# Variants of a minibinder against DinB

The target is the bacterial damage-inducible protein DinB.

Target sequence: MSDEESFMLDQFIETWQINNRINLYLLEAIAPEALGGVSASGGRSVALQFAHLHNVRLMWVETAAPELLVPKIPTKTKADKEALTKALLHDALVQSGESIEHLLRQGFKSGRIKGFKPHPAAFLGYLLSHEGYHRGEIGIILTQAGTPLDDKISYGLWEWGVR

Starting binder sequence: GKKLSKKKKAKAQALIAQLQKDFKDSPSLMAQIAALKKVVDAAEETESENDDDEETMSFIDELVQMAFAIMMDSGDFENEAAISLIRVLRHGN

All structures and effects on binding described here are computed predictions, not laboratory measurements.

## Phenylalanine 68 to methionine

Statement: changing the binder's phenylalanine 68 to methionine would impair recognition of the target. True?

Prediction: Not true; recognition is expected to improve. Both side chains reach from helix 3 to the target's Met59, Trp60 and Thr63, and the binder's Met72 now touches Met59 too. Flexible methionine may fit this largely nonpolar patch better than a rigid ring. This variant becomes the working design.

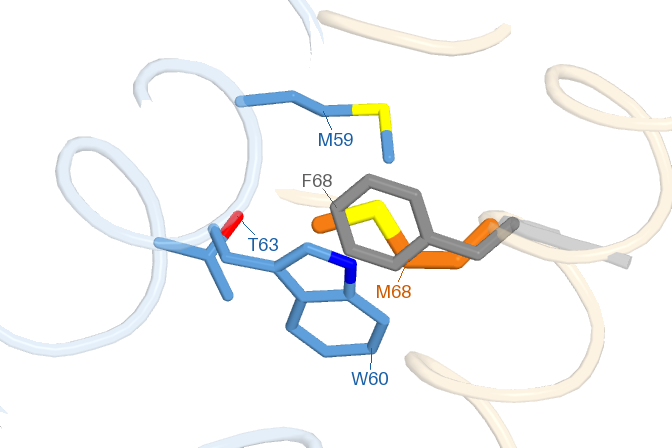
Binder phenylalanine 68 (gray) to methionine (orange), with the target's Met59, Trp60 and Thr63 in blue. The close-ups each come from a single predicted structure, whose polar contacts are dashed; the description keeps to bonds found in a majority of the models.

## Glutamate 62 to tyrosine

How would binding shift if the binder's glutamate 62 changed to tyrosine?

Prediction: It would likely weaken sharply. The binder's Glu62, on helix 3, only grazes the target's Lys117. With tyrosine, the complex cannot be modelled reliably, and so faint an original contact does not explain the loss. Glutamate stays.

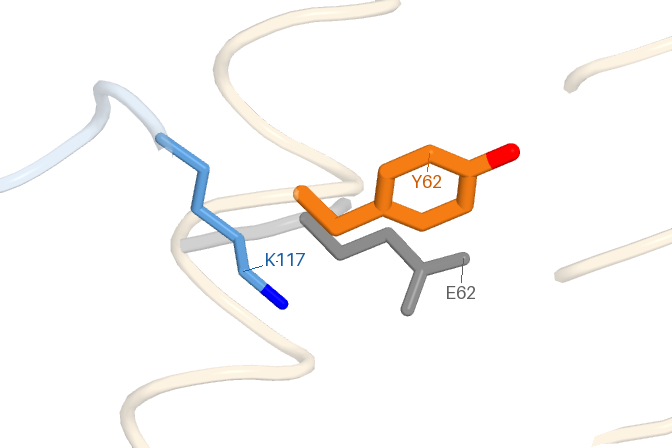
Binder glutamate 62 to tyrosine, with the target's Lys117.

## Methionine 72 to tyrosine

True or false: changing methionine 72 to tyrosine would boost the binder's affinity.

Prediction: False; predicted affinity falls steeply. Met72, on helix 3, rests against the target's Val56, Met59 and His130. The variant has no trustworthy placement on the target, so it is only an inference that the ring is too bulky here. The working design keeps methionine.

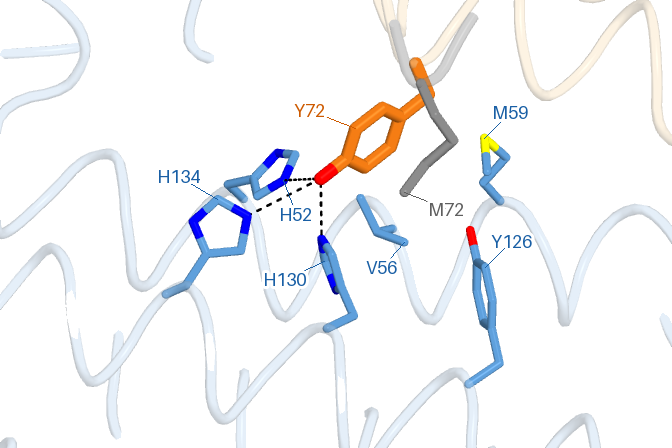
Binder methionine 72 to tyrosine, with target residues including Val56, Met59 and His130.

## Glutamate 62 to glutamine

Is changing the binder's glutamate 62 to glutamine expected to enhance or reduce affinity?

Prediction: It is expected to reduce it. Glutamine, like glutamate, just brushes the target's Lys117. It has a similar shape without the negative charge, but the unchanged contacts leave the decline unexplained. The change is set aside.

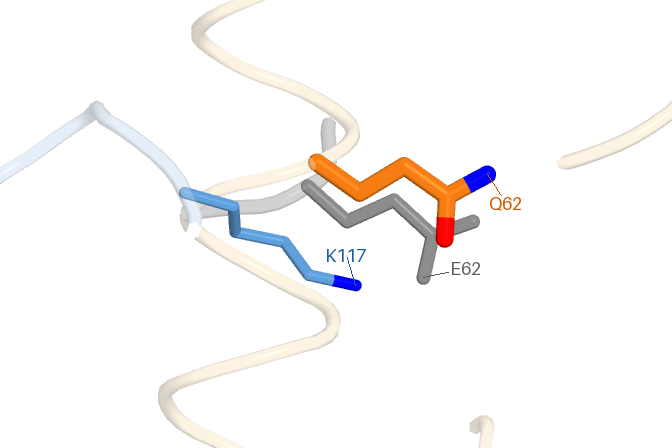
Binder glutamate 62 to glutamine, with the target's Lys117.

## Glutamate 62 to isoleucine and arginine 90 to leucine

Statement: changing the binder's glutamate 62 to isoleucine and arginine 90 to leucine would impair recognition. True?

Prediction: True, modelled recognition suffers. Ile62 still hardly meets the target's Lys117. On helix 4, Leu90 lies against the target's Thr63 and Lys114 but lacks arginine's hydrogen bond to the Thr63 backbone.

Elsewhere, the binder's Arg87 loses its salt bridge to the target's Glu62, while the binder's Asp76 gains one to the target's Lys76. Neither change can be blamed alone, and neither is kept.

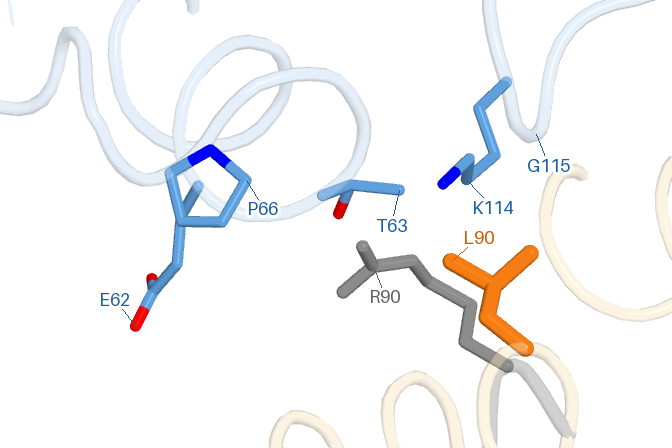
Binder arginine 90 to leucine, with target residues including Glu62, Thr63 and Lys114.

## Aspartate 61 to methionine and asparagine 93 to histidine

How would binding shift if the binder's aspartate 61 changed to methionine and its asparagine 93 to histidine?

Prediction: It would likely weaken greatly. Asp61, on helix 3, forms a salt bridge with the target's Arg112 and a hydrogen bond to its Gly115 backbone, whereas the binder's terminal Asn93 has no lasting contact. The variant yields no dependable complex. Losing aspartate's polar contacts is the likelier cause, though the changes are not tested apart. Both are dropped.

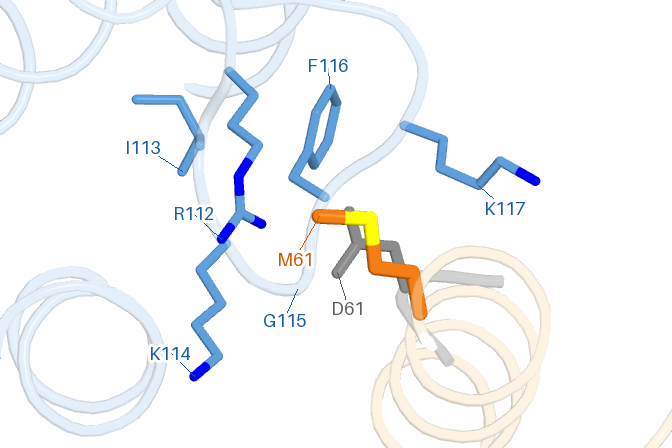
Binder aspartate 61 to methionine, with the target's Arg112 through Lys117.

## Phenylalanine 77 to aspartate

True or false: changing phenylalanine 77 to aspartate would boost the binder's affinity.

Prediction: True, computed affinity goes up. Phe77, in a binder loop, leans on the target's His52, Val56 and Met59. Aspartate trades that packing for a hydrogen bond to His52, and neighbouring Asp76 gains a salt bridge with the target's Lys76. A small polar group may suit this spot better than a hydrophobic ring. Asp77 joins the working design.

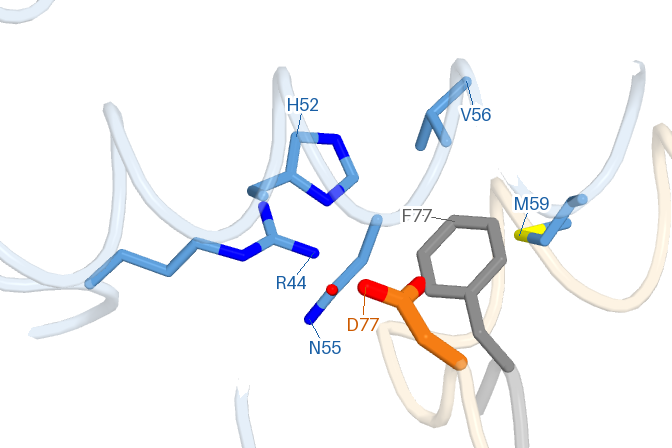
Binder phenylalanine 77 to aspartate, with target residues including Arg44, His52 and Asn55.

## Valine 64 to glutamine

Is changing the binder's valine 64 to glutamine expected to enhance or reduce affinity?

Prediction: A reduction is expected. Val64, on helix 3, sits against the target's Gly115. Glutamine keeps that contact and adds a hydrogen bond to the target's Thr63. However, the binder's Arg87 loses its salt bridge, and its Arg90 comes near the target's Arg112, another positive charge. These costs may outweigh the new bond, and valine stays.

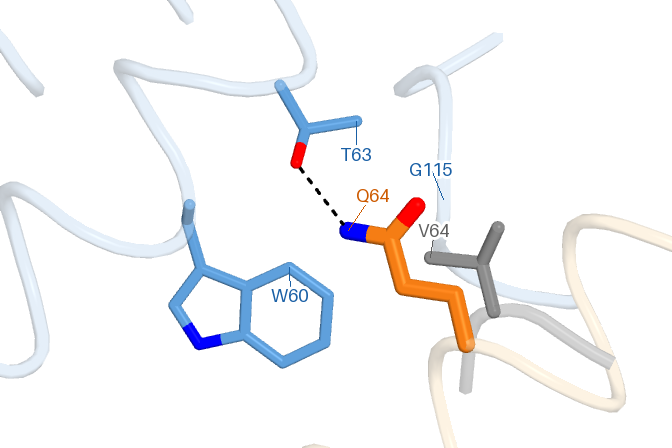
Binder valine 64 to glutamine, with the target's Trp60, Thr63 and Gly115.

## Methionine 71 to tyrosine

Statement: changing the binder's methionine 71 to tyrosine would impair recognition. True?

Prediction: Not true; recognition is predicted to improve greatly. From helix 3, Met71 touches only the target's Met59, while tyrosine reaches Val56 as well. The binder's Asp77 gains a hydrogen bond to the target's Asn55, and the binder's Ile86 meets Met59, although its Asp76 loses a salt bridge. The broad ring may cover this nonpolar surface more fully and help its neighbours settle. Tyr71 is carried forward.

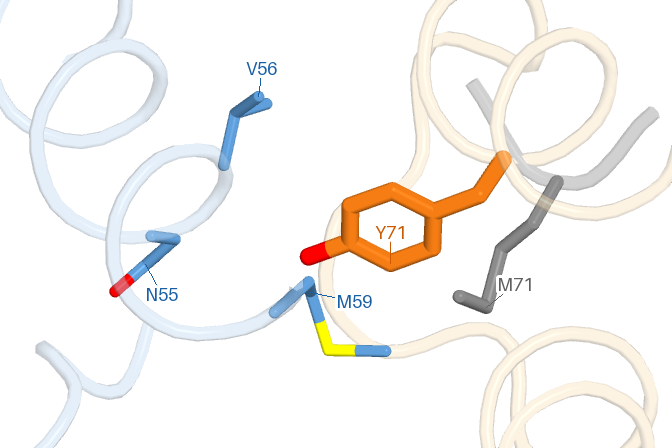
Binder methionine 71 to tyrosine, with the target's Asn55, Val56 and Met59.

## Glutamine 65 to tryptophan

How would binding shift if the binder's glutamine 65 changed to tryptophan?

Prediction: It would probably become much weaker. Gln65, on helix 3, lies against the target's Phe116 and hydrogen-bonds to its Lys117 backbone. Tryptophan retains the packing but loses the bond, suggesting that a well-placed amide matters more here than added surface. The working design keeps glutamine.

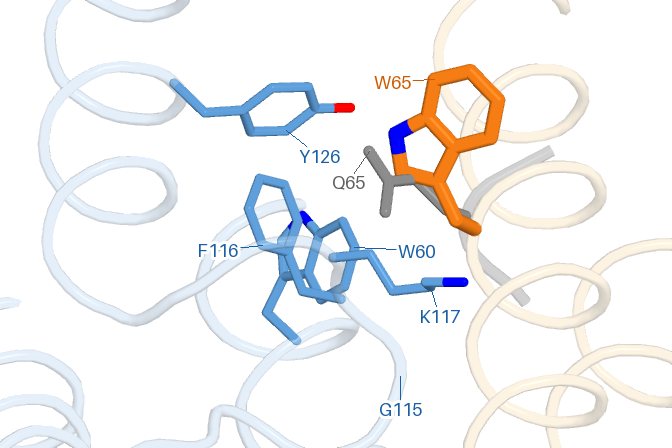
Binder glutamine 65 to tryptophan, with target residues including Phe116 and Lys117.

## Isoleucine 83 to valine

True or false: changing isoleucine 83 to valine would boost the binder's affinity.

Prediction: False; predicted affinity stays about level. Valine is one carbon smaller but still reaches the target's Met59 from helix 4, which appears sufficient. The binder's Glu78 loses a hydrogen bond to the target's Thr75 backbone at no evident cost. Isoleucine remains.

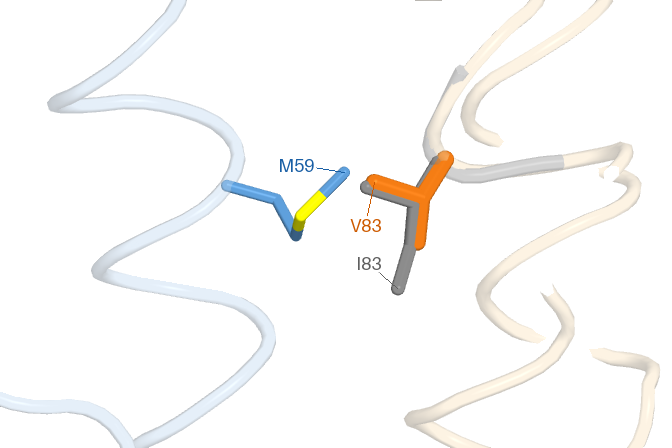
Binder isoleucine 83 to valine, with the target's Met59.

## Isoleucine 83 to tryptophan

Is changing the binder's isoleucine 83 to tryptophan expected to enhance or reduce affinity?

Prediction: It is expected to reduce it severely. Where isoleucine touches only the target's Met59, tryptophan also reaches its Leu58, Glu62 and Lys72. Yet the binder's Asp77 loses its hydrogen bond to the target's Asn55. The large ring may shift how the binder sits, so that wider contact brings a poorer fit. The change is dropped.

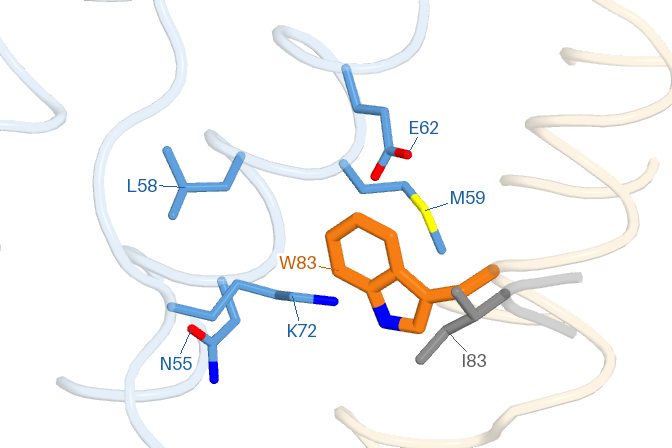
Binder isoleucine 83 to tryptophan, with the target's Asn55, Leu58, Met59, Glu62 and Lys72.

## Methionine 72 to tyrosine and arginine 87 to histidine

Statement: changing the binder's methionine 72 to tyrosine and arginine 87 to histidine would impair recognition. True?

Prediction: True, and the modelled loss is large. Tyr72 keeps methionine's contacts with the target's Val56, Tyr126 and His130 and adds a hydrogen bond to its Trp60. On helix 4, His87 scarcely reaches the target's Glu62, forfeiting arginine's salt bridge. Tyr72 alone fares badly in an earlier variant, so that bridge need not be the whole explanation. Neither change is kept.

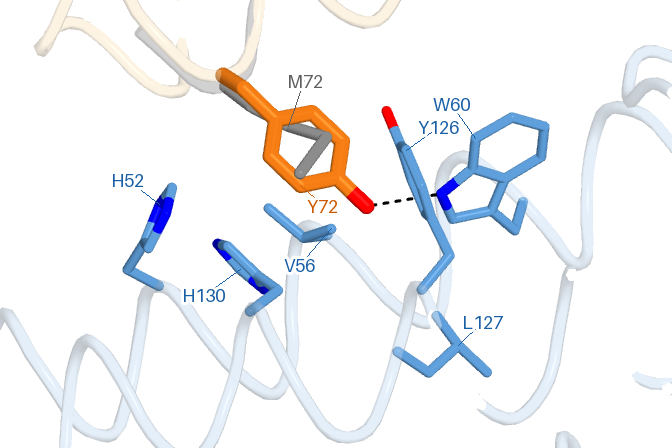
Binder methionine 72 to tyrosine, with target residues including Val56, Trp60, Tyr126 and His130.

## Glutamate 62 to threonine and arginine 90 to alanine

How would binding shift if the binder's glutamate 62 changed to threonine and its arginine 90 to alanine?

Prediction: It would probably strengthen. Thr62 turns a glancing contact with the target's Lys117 into a hydrogen bond. Ala90 gives up arginine's packing against the target's Thr63, but its backbone hydrogen-bonds to the target's Lys114.

The binder's His91 also gains hydrogen bonds to the target's backbone at Glu62 and Thr63. Shorter side chains may permit a closer approach, though neither change can take sole credit. Both enter the working design.

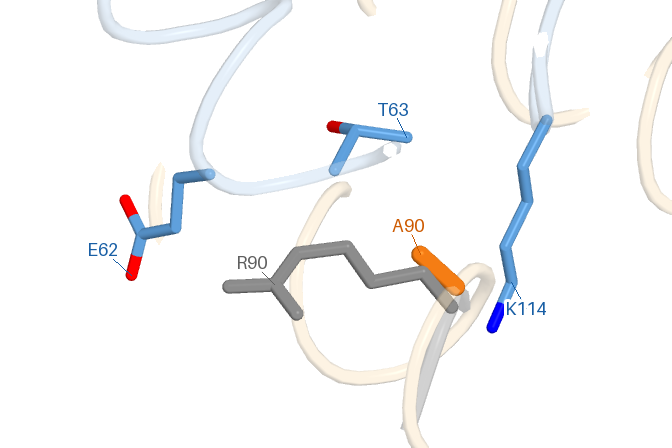
Binder arginine 90 to alanine, with the target's Glu62, Thr63 and Lys114.

## Methionine 72 to valine

True or false: changing methionine 72 to valine would boost the binder's affinity.

Prediction: False; computed affinity is about the same. Valine loses touch with the target's Tyr126 but still meets its Val56 and His130. This position seems to tolerate a smaller nonpolar side chain far better than tyrosine's ring. Methionine stays.

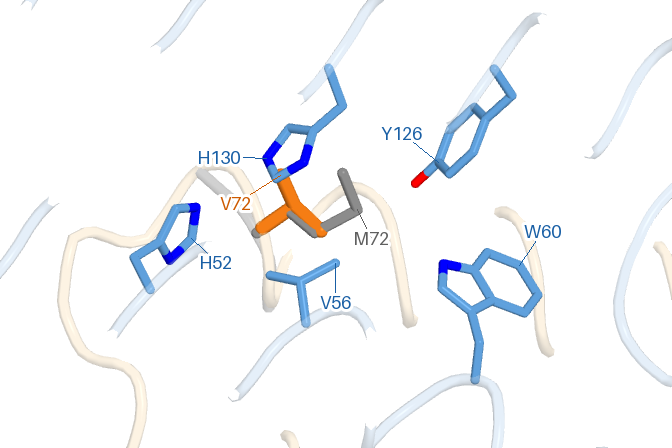
Binder methionine 72 to valine, with target residues including Val56, Tyr126 and His130.

## The resulting design

The best design overall combines phenylalanine 68 to methionine, phenylalanine 77 to aspartate, methionine 71 to tyrosine, glutamate 62 to threonine and arginine 90 to alanine. It is predicted to bind far better than the starting binder, with a confidently modelled interface.

Final binder sequence: GKKLSKKKKAKAQALIAQLQKDFKDSPSLMAQIAALKKVVDAAEETESENDDDEETMSFIDTLVQMAMAIYMDSGDDENEAAISLIRVLAHGN

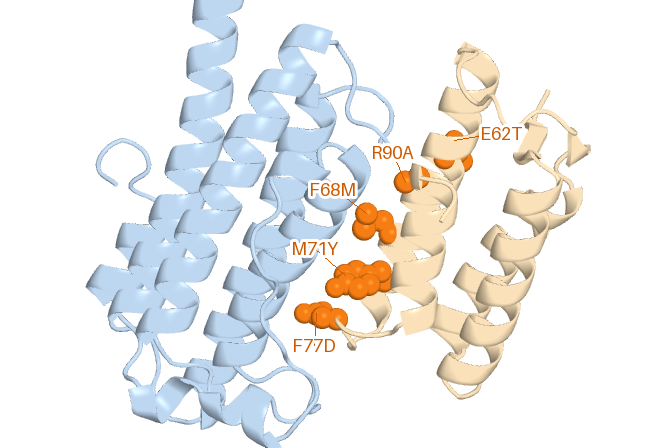
The whole final complex, with the target pale blue, the binder pale orange and the changed side chains as orange spheres.

## What DinB wants from a binder

The predictions favor carefully sized side chains over the target's nonpolar Val56, Met59 and Trp60. On the binder, that means methionine at 68, tyrosine at 71, methionine or valine at 72, and isoleucine or valine at 83.

Around that patch, they favor polar partners. The binder's Asp61 and Gln65 hold the target loop from Arg112 to Lys117, and its Arg87 pairs with the target's Glu62. In the final model, the binder's Asp77 hydrogen-bonds to the target's His52 and Asn55 and forms a salt bridge with its Arg44. Threonine at binder position 62 and alanine at 90 are favored as a pair.

The predictions argue against tyrosine at binder positions 62 or 72, tryptophan at 65 or 83, and glutamine at 62 or 64. Replacing Asp61 or Arg87 also looks risky, although that evidence comes only from paired changes.